The target is the conjugal transfer protein TraR from Pseudoalteromonas.

Target sequence: MHHQKILNDEIAQVKLHILTMLSQSAYPAHQHLIKILNSTANNEWLDCAAQKLGPEYALLINRMTKLEAAVSQIEIGQYGYCCDCEEKISAKLLEQDPAIQRCTKCAS

Starting nanobody, numbered sequentially along the chain: DVQLVESGGGLVQPGGSLRLSCAASESISSNVLMAWYRQGPGEQRELVAVILGSGSADYADSVKGRFTISRDNAKNMVYLLMSNLRPEDTAVYYCNRGLARPWGQGTQVTVSS

This is the structural model for those sequences.
């Protein structure tokens, strides 16, 4: 499961970056949010973060969404197929971005 | 702590292109997320692009399709190629590496006719 390990490593990188941004914030609400997120189950973490984080985190939340969707696709045996046309996504595209959801044709 | 030095900014006309560089003082681990942020006049610092250890990249909606982040671990470099620049891209641009890193001085990008 090479792709699942890569995806899980990327999830960890993004979560850590979000938590670091919060830790460097001067807002007390962000320090409280760190405690909430650290006590939140893995399967609820993204929903909690997305609900509570403002637009300055949108890029990271969007990346997390793609990553978790890709992990879910592995779990149901659908990883590597375009979400629009259902054709197989090339191995080259998956090497470039393991969370890619669309083939080149449908992405354009 | 790794020092990061941003360069490549300047004055360009709307529609122009620039490539920003971020030089790291030491090796950049392939397991470390790298990012570009920007801060415009009177604005809060905004995350514009990330590149993950795998080489995967993602972008803020405001720059998607116009900016490209890349990394060259052999040269300890991260780049931001900016094309089709707009006046709202005017900002000081900062490179960021991983966790607990103080912000550098950044590099100024000014898009004006």
């Amino acid at each position: 499961m090479h792709h699942q390990k890569i995806l899980n490593d990327e999830i960890a990188q993004v979560k850590l970056h979000i938590l670091t941004m919060l830790s460097q914030s001067a807002y007390p609400a962000h320090q409280h949010l760190i405690k909430i997120l650290n006590s939140t189950a893995n399967n609820e973490w993204l929903d909690c973060a997305a609900q509570k984080l403002g637009p300055e985190y949108a890029l990271l939340i969007n990346r997390m969404t793609k990553l978790e969707a890709a992990v879910s696709q592995i779990e149901i045996g659908q990883y590597g197929y375009c979400c629009d046309c259902e054709e197989k996504i090339s191995a080259k595209l998956l090497e470039q971005d393991p969370a890619i959801q669309r083939c080149t044709k449908c992405a354009s | 702590d790794v020092q990061l030095v941003e360069s490549g900014g300047g004055l360009v006309q709307p529609g122009g292109s620039l490539r920003l560089s971020c030089a790291a003082s030491e090796s950049i681990s392939s397991n470390v997320l790298m990012a570009w942020y920007r801060q415009g006049p009177g604005e809060q610092r905004e995350l514009v692009a990330v590149i993950l250890g795998s080489g995967s990249a993602d972008y803020a909606d405001s720059v998607k399709g116009r900016f490209t982040i890349s990394r060259d671990n052999a040269k300890n470099m991260v780049y931001l190629l900016m094309s089709n620049l707009r006046p709202e891209d005017t900002a000081v641009y900062y490179c960021n590496r991983g966790l607990a890193r103080p912000w550098g001085q950044g590099t100024q990008v000014t898009v004006s006719s």

All structures and binding effects here are model predictions, and experiments might show something different.

## Step 1: S54T

S54T, in CDR2, is predicted to be neutral, so the starting design remains the template. Threonine keeps the hydrogen bond that serine makes to target E10 and adds contact with target I6, while binder L52 loses touch with target R63. The site seems to have room for an extra methyl group alongside the hydroxyl.

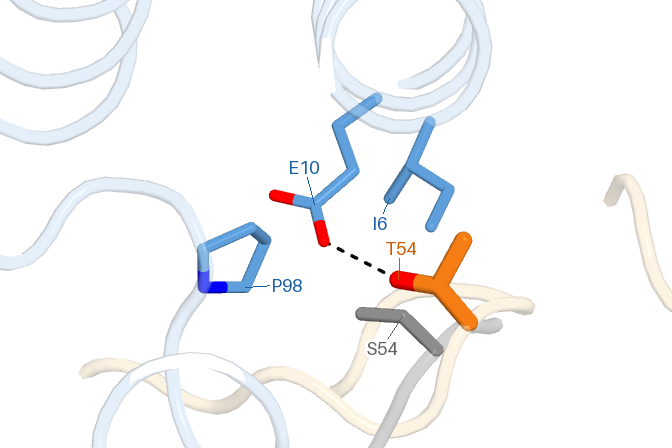
S54T near target I6, E10 and P98, with the old side chain in gray, the new one in orange and target residues in blue. Dashes in these pictures mark polar contacts in a single prediction; the text follows the consensus of the predictions, so the two can differ.

## Step 2: G55A

Predicted binding is greatly reduced by G55A. This CDR2 glycine only grazes target Q96, yet with alanine the nanobody cannot be placed reliably. The contacts do not explain this, though the loop may need a backbone conformation that only glycine adopts easily.

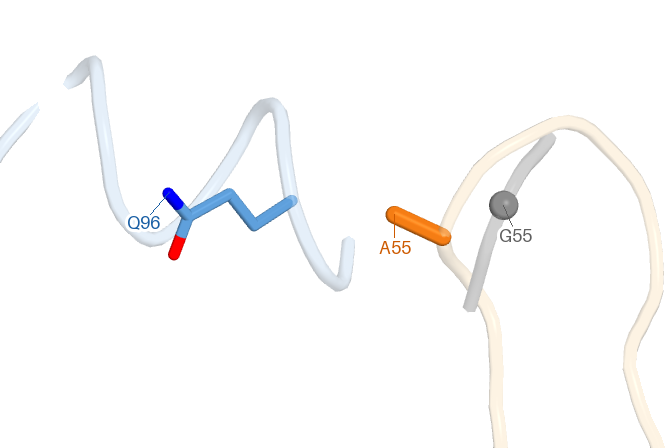
G55A beside target Q96, with the variant laid onto the template's pose.

## Step 3: D58E/R101K

With D58E/R101K, predicted binding is improved, and this variant becomes the template. In CDR2, E58 keeps aspartate's salt bridges to target R63 and K66, and the longer side chain also meets target L59 and hydrogen-bonds to N62. Binder S56 gains a hydrogen bond to target R63, while binder L33 loses target V14. In CDR3, lysine at 101 only brushes target Q24, as arginine did. Glutamate's reach is a plausible explanation, but the two mutations are not tested separately.

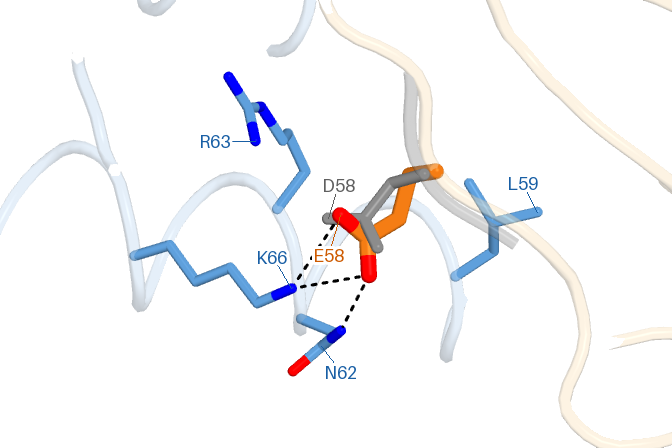
D58E with target L59, N62, R63 and K66.

## Step 4: N31S

N31S, in CDR1, is predicted to diminish binding. Both residues make only glancing contact with target Q13, so the effect is probably indirect. Binder L33 regains target V14, but binder S56 loses its bond to target R63, and binder L99 slips off target H17 and M21.

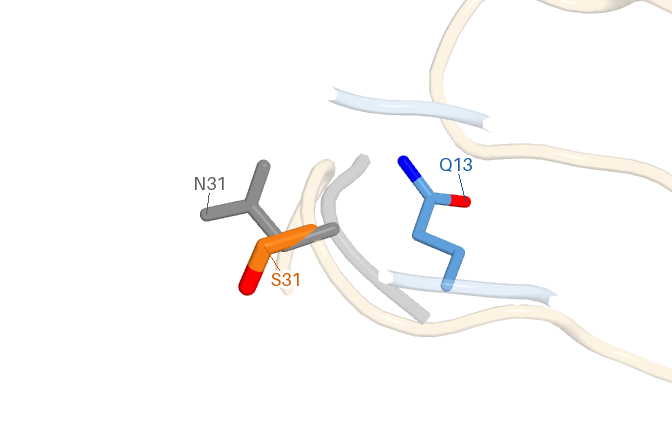
N31S next to target Q13.

## Step 5: L33N

Predicted affinity falls sharply with L33N. The CDR1 leucine rests against target H17, and with asparagine no dependable complex emerges. A shorter, polar side chain is probably a poor substitute for leucine's hydrophobic surface against the histidine ring.

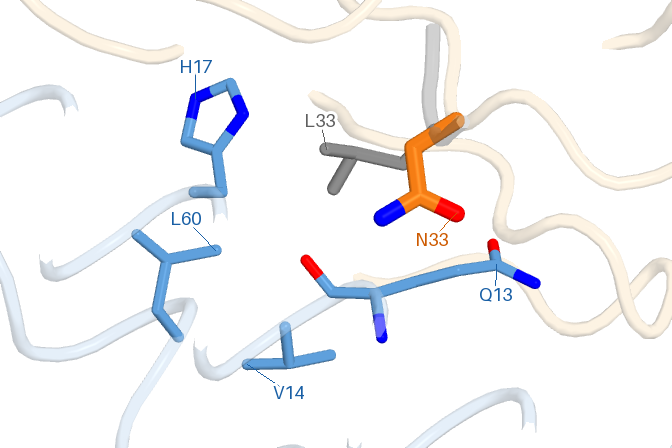
L33N, laid onto the template's pose, near target Q13, V14, H17 and L60.

## Step 6: G53L

G53L is predicted to be severely damaging. The backbone of this CDR2 glycine hydrogen-bonds to target Q13, and leucine leaves the binding mode uncertain. Such a close approach of the main chain probably leaves little space for a bulky side chain.

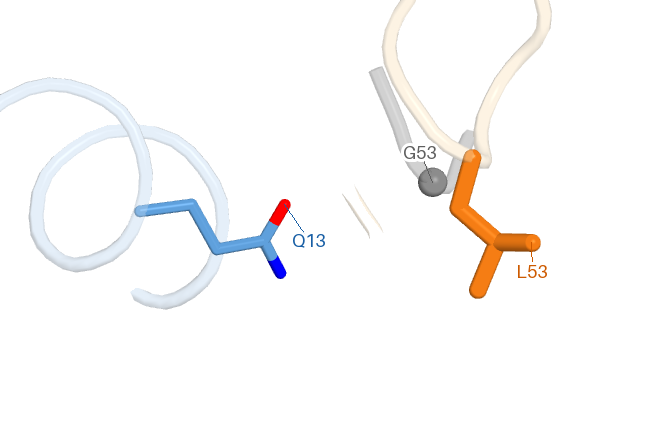
G53L beside target Q13.

## Step 7: L99Y

L99Y, in CDR3, leaves predicted binding essentially unchanged, and the template keeps leucine. Tyrosine preserves contact with target T20 and M21 and the backbone hydrogen bond to Q24, trading contact with H17 for packing against Q24. Binder L33 picks up target Q13 and V14, and binder S54 adds a backbone bond to target E10. Meanwhile binder L52 and G53 release target Q13, and binder S56 releases target E10. These shifts appear to cancel out.

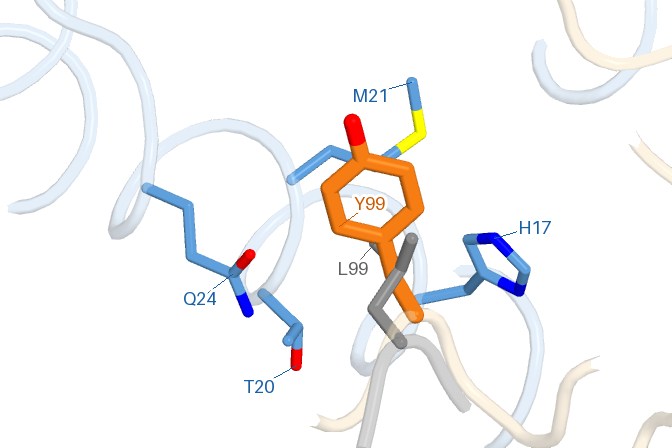
L99Y with target H17, T20, M21 and Q24.

## Step 8: L33H/G98Y

The pair L33H/G98Y is predicted to be strongly deleterious. Histidine replaces the leucine lying against target H17, and tyrosine replaces a CDR3 glycine that skims target H17 and T20. The resulting complex is too uncertain to interpret. Added polarity at 33 or bulk at 98 could each be responsible.

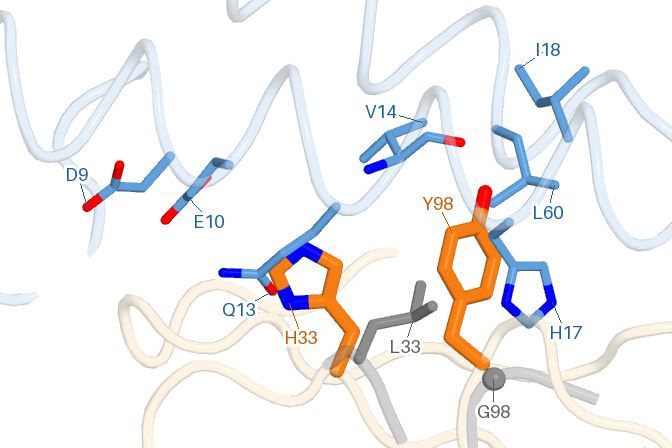
L33H/G98Y, laid onto the template's pose, near target Q13, V14, H17 and L60.

## Step 9: G53Q/S56H

Predicted binding drops steeply with G53Q/S56H. In the template, the G53 backbone bonds to target Q13, and the S56 hydroxyl links target E10 and R63. With both CDR2 residues enlarged, no reliable placement is found. Crowding at 53 would agree with G53L, although histidine may contribute too.

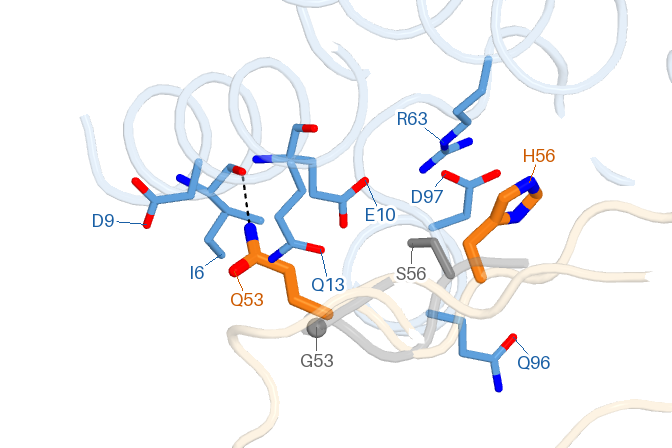
G53Q/S56H near target E10, Q13, R63 and Q96.

## Step 10: V32I/S56T

V32I/S56T is predicted to diminish binding greatly. In CDR1, isoleucine stays at the fringe of target Q13, like valine. T56 lies against target R63 but loses serine's hydrogen bonds to it and to E10. Binder E58 also loses its bond to target N62, while binder L33 gains target Q13 and V14. Threonine's methyl may turn the hydroxyl away from its partners, but an effect of V32I cannot be excluded.

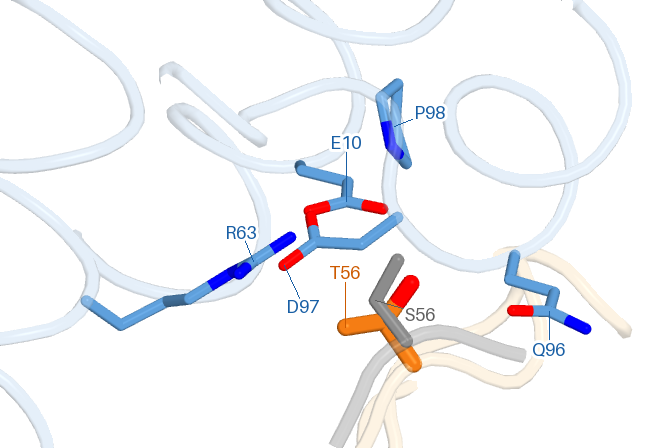
S56T with target E10, R63, Q96, D97 and P98.

## Step 11: L52F/S56T

Combining L52F with S56T greatly reduces predicted binding. The CDR2 leucine sits against target E10, Q13 and R63, and the variant has no well-defined bound position. A rigid ring may fit poorly there, but S56T was also in the previous step, so phenylalanine's share is unclear.

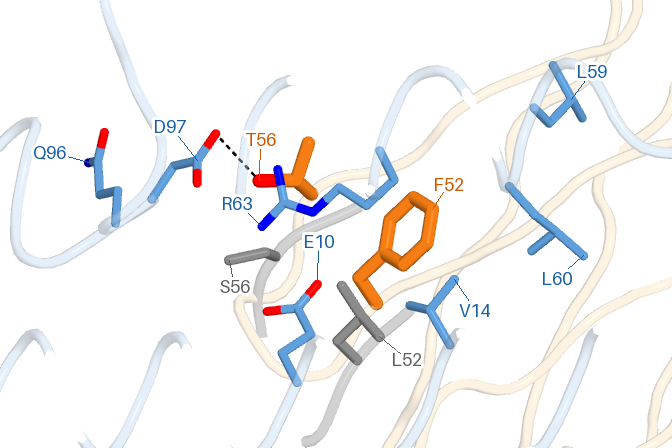
L52F/S56T near target E10, V14, L59, L60 and R63.

## Step 12: S54G/E58D

Predicted affinity falls with S54G/E58D. Glycine gives up the hydrogen bond to target E10, and aspartate keeps the salt bridges to target R63 and K66 but no longer reaches L59 or N62. Binder S56 loses target R63 and binder L99 loses target H17, although binder L33 gains target Q13 and V14. Both mutations remove interactions, so either could account for the decline.

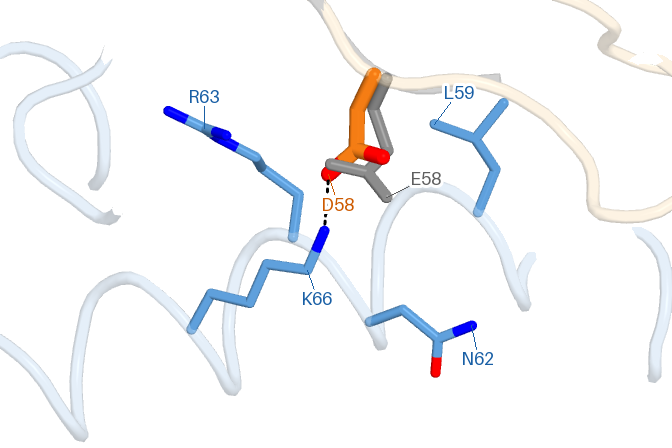
E58D with target L59, N62, R63 and K66.

## Step 13: N31R/G98P

N31R/G98P is predicted to be highly damaging. Both original residues are peripheral, N31 near target Q13 and G98 near target H17 and T20, yet the variant cannot be positioned with confidence. The contacts say little about why. Proline could distort CDR3, or arginine could disturb CDR1.

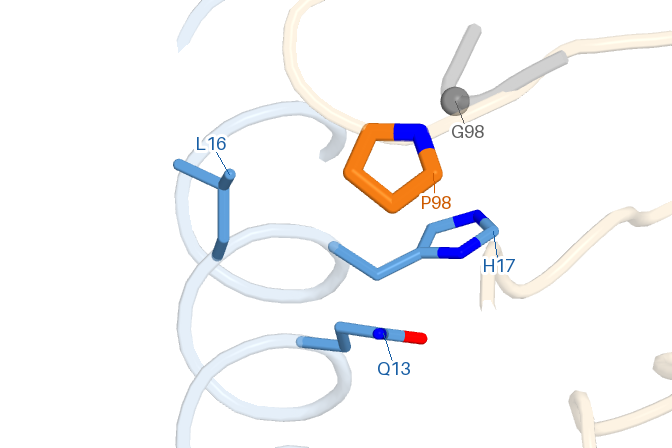
G98P near target Q13, L16 and H17.

## Step 14: L52F/S56I

With L52F/S56I, predicted binding is much reduced. Phenylalanine again replaces the leucine beside target E10, Q13 and R63, and isoleucine cannot make serine's hydrogen bonds to E10 and R63. No trustworthy complex results, and the two effects cannot be separated.

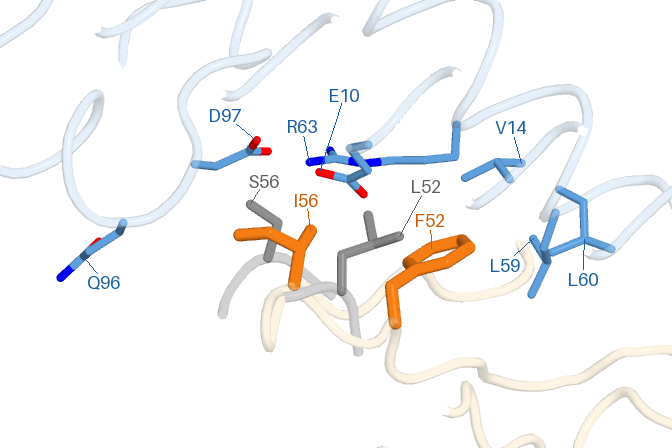
L52F/S56I near target E10, V14, L59, L60 and R63.

## Step 15: L99G

L99G is predicted to boost binding, and it joins D58E/R101K in the template. Leucine's packing against target H17, T20 and M21 and its backbone bond to Q24 give way to a backbone hydrogen bond from G99 to H17. Binder framework residue Y37 now reaches target M21, and binder L33 gains target Q13 and V14, while binder L52 and S56 lose target R63. Since tyrosine was tolerated, bulk is evidently allowed here, but glycine may let the backbone and neighbouring residues settle more favourably against the helix.

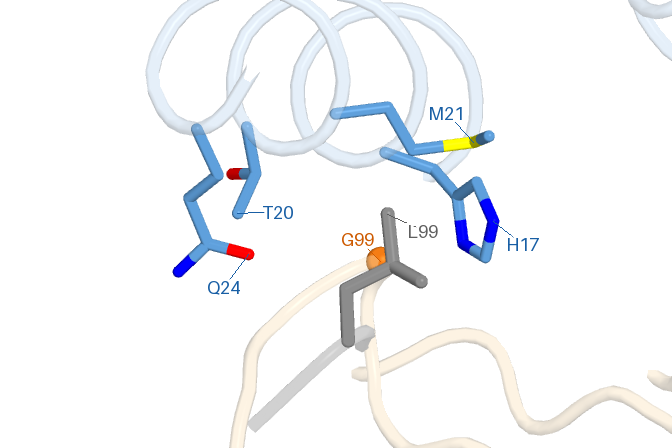
L99G with target H17, T20, M21 and Q24.

## Step 16: L33I/L52D

L33I/L52D lowers predicted affinity drastically. In the template, L33 covers target Q13, V14 and H17, and L52 meets target E10 and Q13. The variant finds no convincing placement. Aspartate would bring negative charge close to target E10, and isoleucine's branching may spoil the fit at 33, but neither is tested alone.

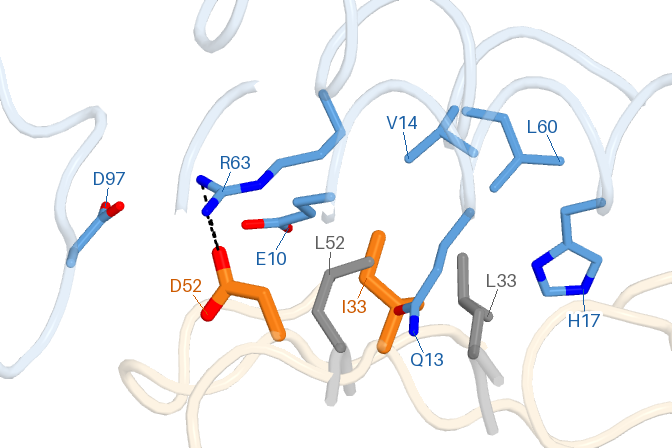
L33I/L52D near target E10, Q13, V14, H17 and R63.

## Step 17: S56R

S56R is predicted to be very deleterious. Arginine replaces serine's hydrogen bond to target E10 with a salt bridge, bonds to the backbone of target E95 and Q96, and lies along Q96, D97 and P98. However, it also puts positive charge beside target R63. Repulsion may outweigh the new contacts, and the poor showing of every variant altered at 56 suggests that size and shape matter too.

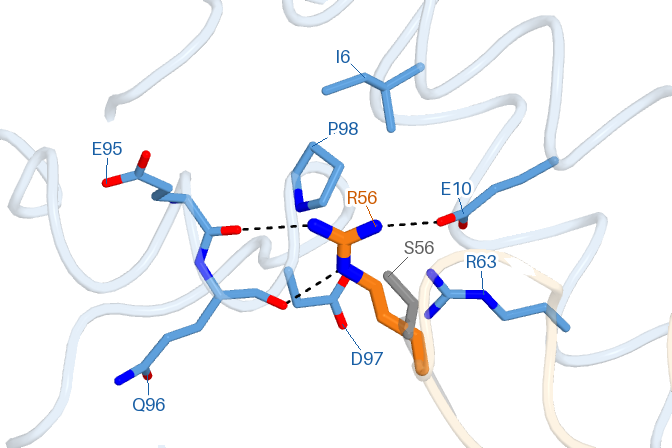
S56R with target E10, R63, E95, Q96, D97 and P98.

## Step 18: S54V/G98V

Predicted binding is greatly reduced with S54V/G98V. Valine removes the hydroxyl that bonds to target E10 at 54, and adds bulk at 98, where glycine skims target L16, H17 and T20. The binding mode becomes uncertain. Similarly shaped threonine was tolerated at 54, which hints that the hydroxyl matters, but crowding at 98 could equally explain the result.

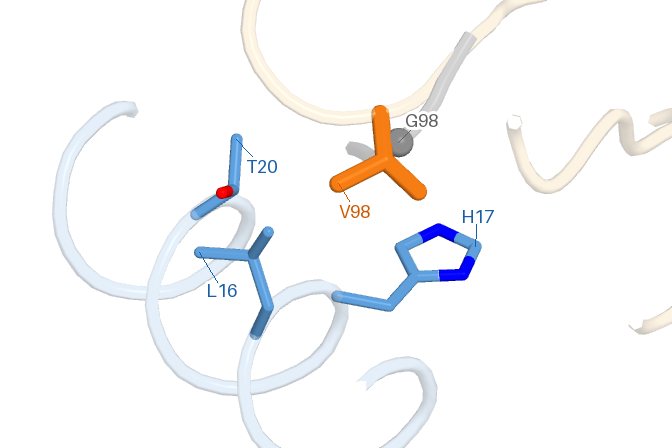
G98V near target L16, H17 and T20.

## The resulting design

The best design is the template from step 15, carrying D58E/L99G/R101K. Its predicted binding is greatly improved over the start, and its interface is modelled with confidence.

Final sequence: DVQLVESGGGLVQPGGSLRLSCAASESISSNVLMAWYRQGPGEQRELVAVILGSGSAEYADSVKGRFTISRDNAKNMVYLLMSNLRPEDTAVYYCNRGGAKPWGQGTQVTVSS

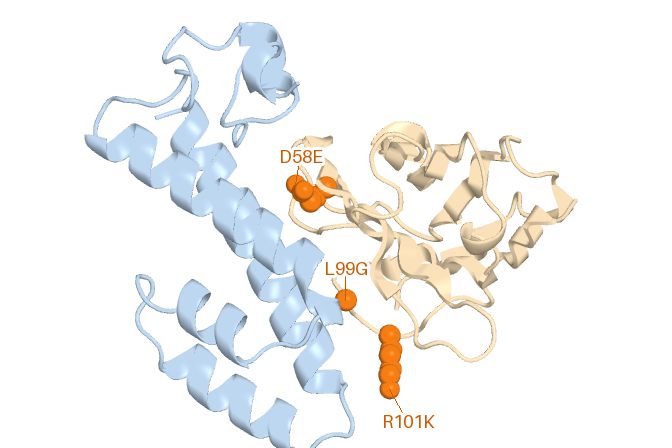
The final complex, with the target in pale blue, the binder in pale orange and the side chains that differ from the start as orange spheres.

## What this target wants

The predictions favor a close fit along the target helix running from E10 to Q24. They favor leucine at binder 33 against target Q13, V14 and H17, and glycine at 53, whose backbone bonds to target Q13. Small hydroxyl side chains suit target E10: serine or threonine at binder 54, and serine at 56. Leucine at binder 52 lies beside them, though it is only ever replaced in pairs of mutations. Glycine is preferred at binder 99, bonding to target H17 through its backbone, while binder Y37 contacts target H17 and M21 and binder K101 meets target Q24.

The other contacted helix calls for hydrophobic and acidic partners. Binder L47 and V50, never varied, cover the patch at target L59 and L60. A carboxylate at binder 58 pairs with target R63 and K66, and glutamate appears preferable, although it is never tested alone.

The predictions argue against side chains at binder G53 and G55, a polar residue at 33, serine in place of N31, and a larger or positively charged residue at 56 beside target R63. Binder G98 is also best kept, though every replacement came with another mutation. Added contacts alone do not raise predicted affinity here: the fit of the loop backbones and the neighbouring charges appear to matter at least as much.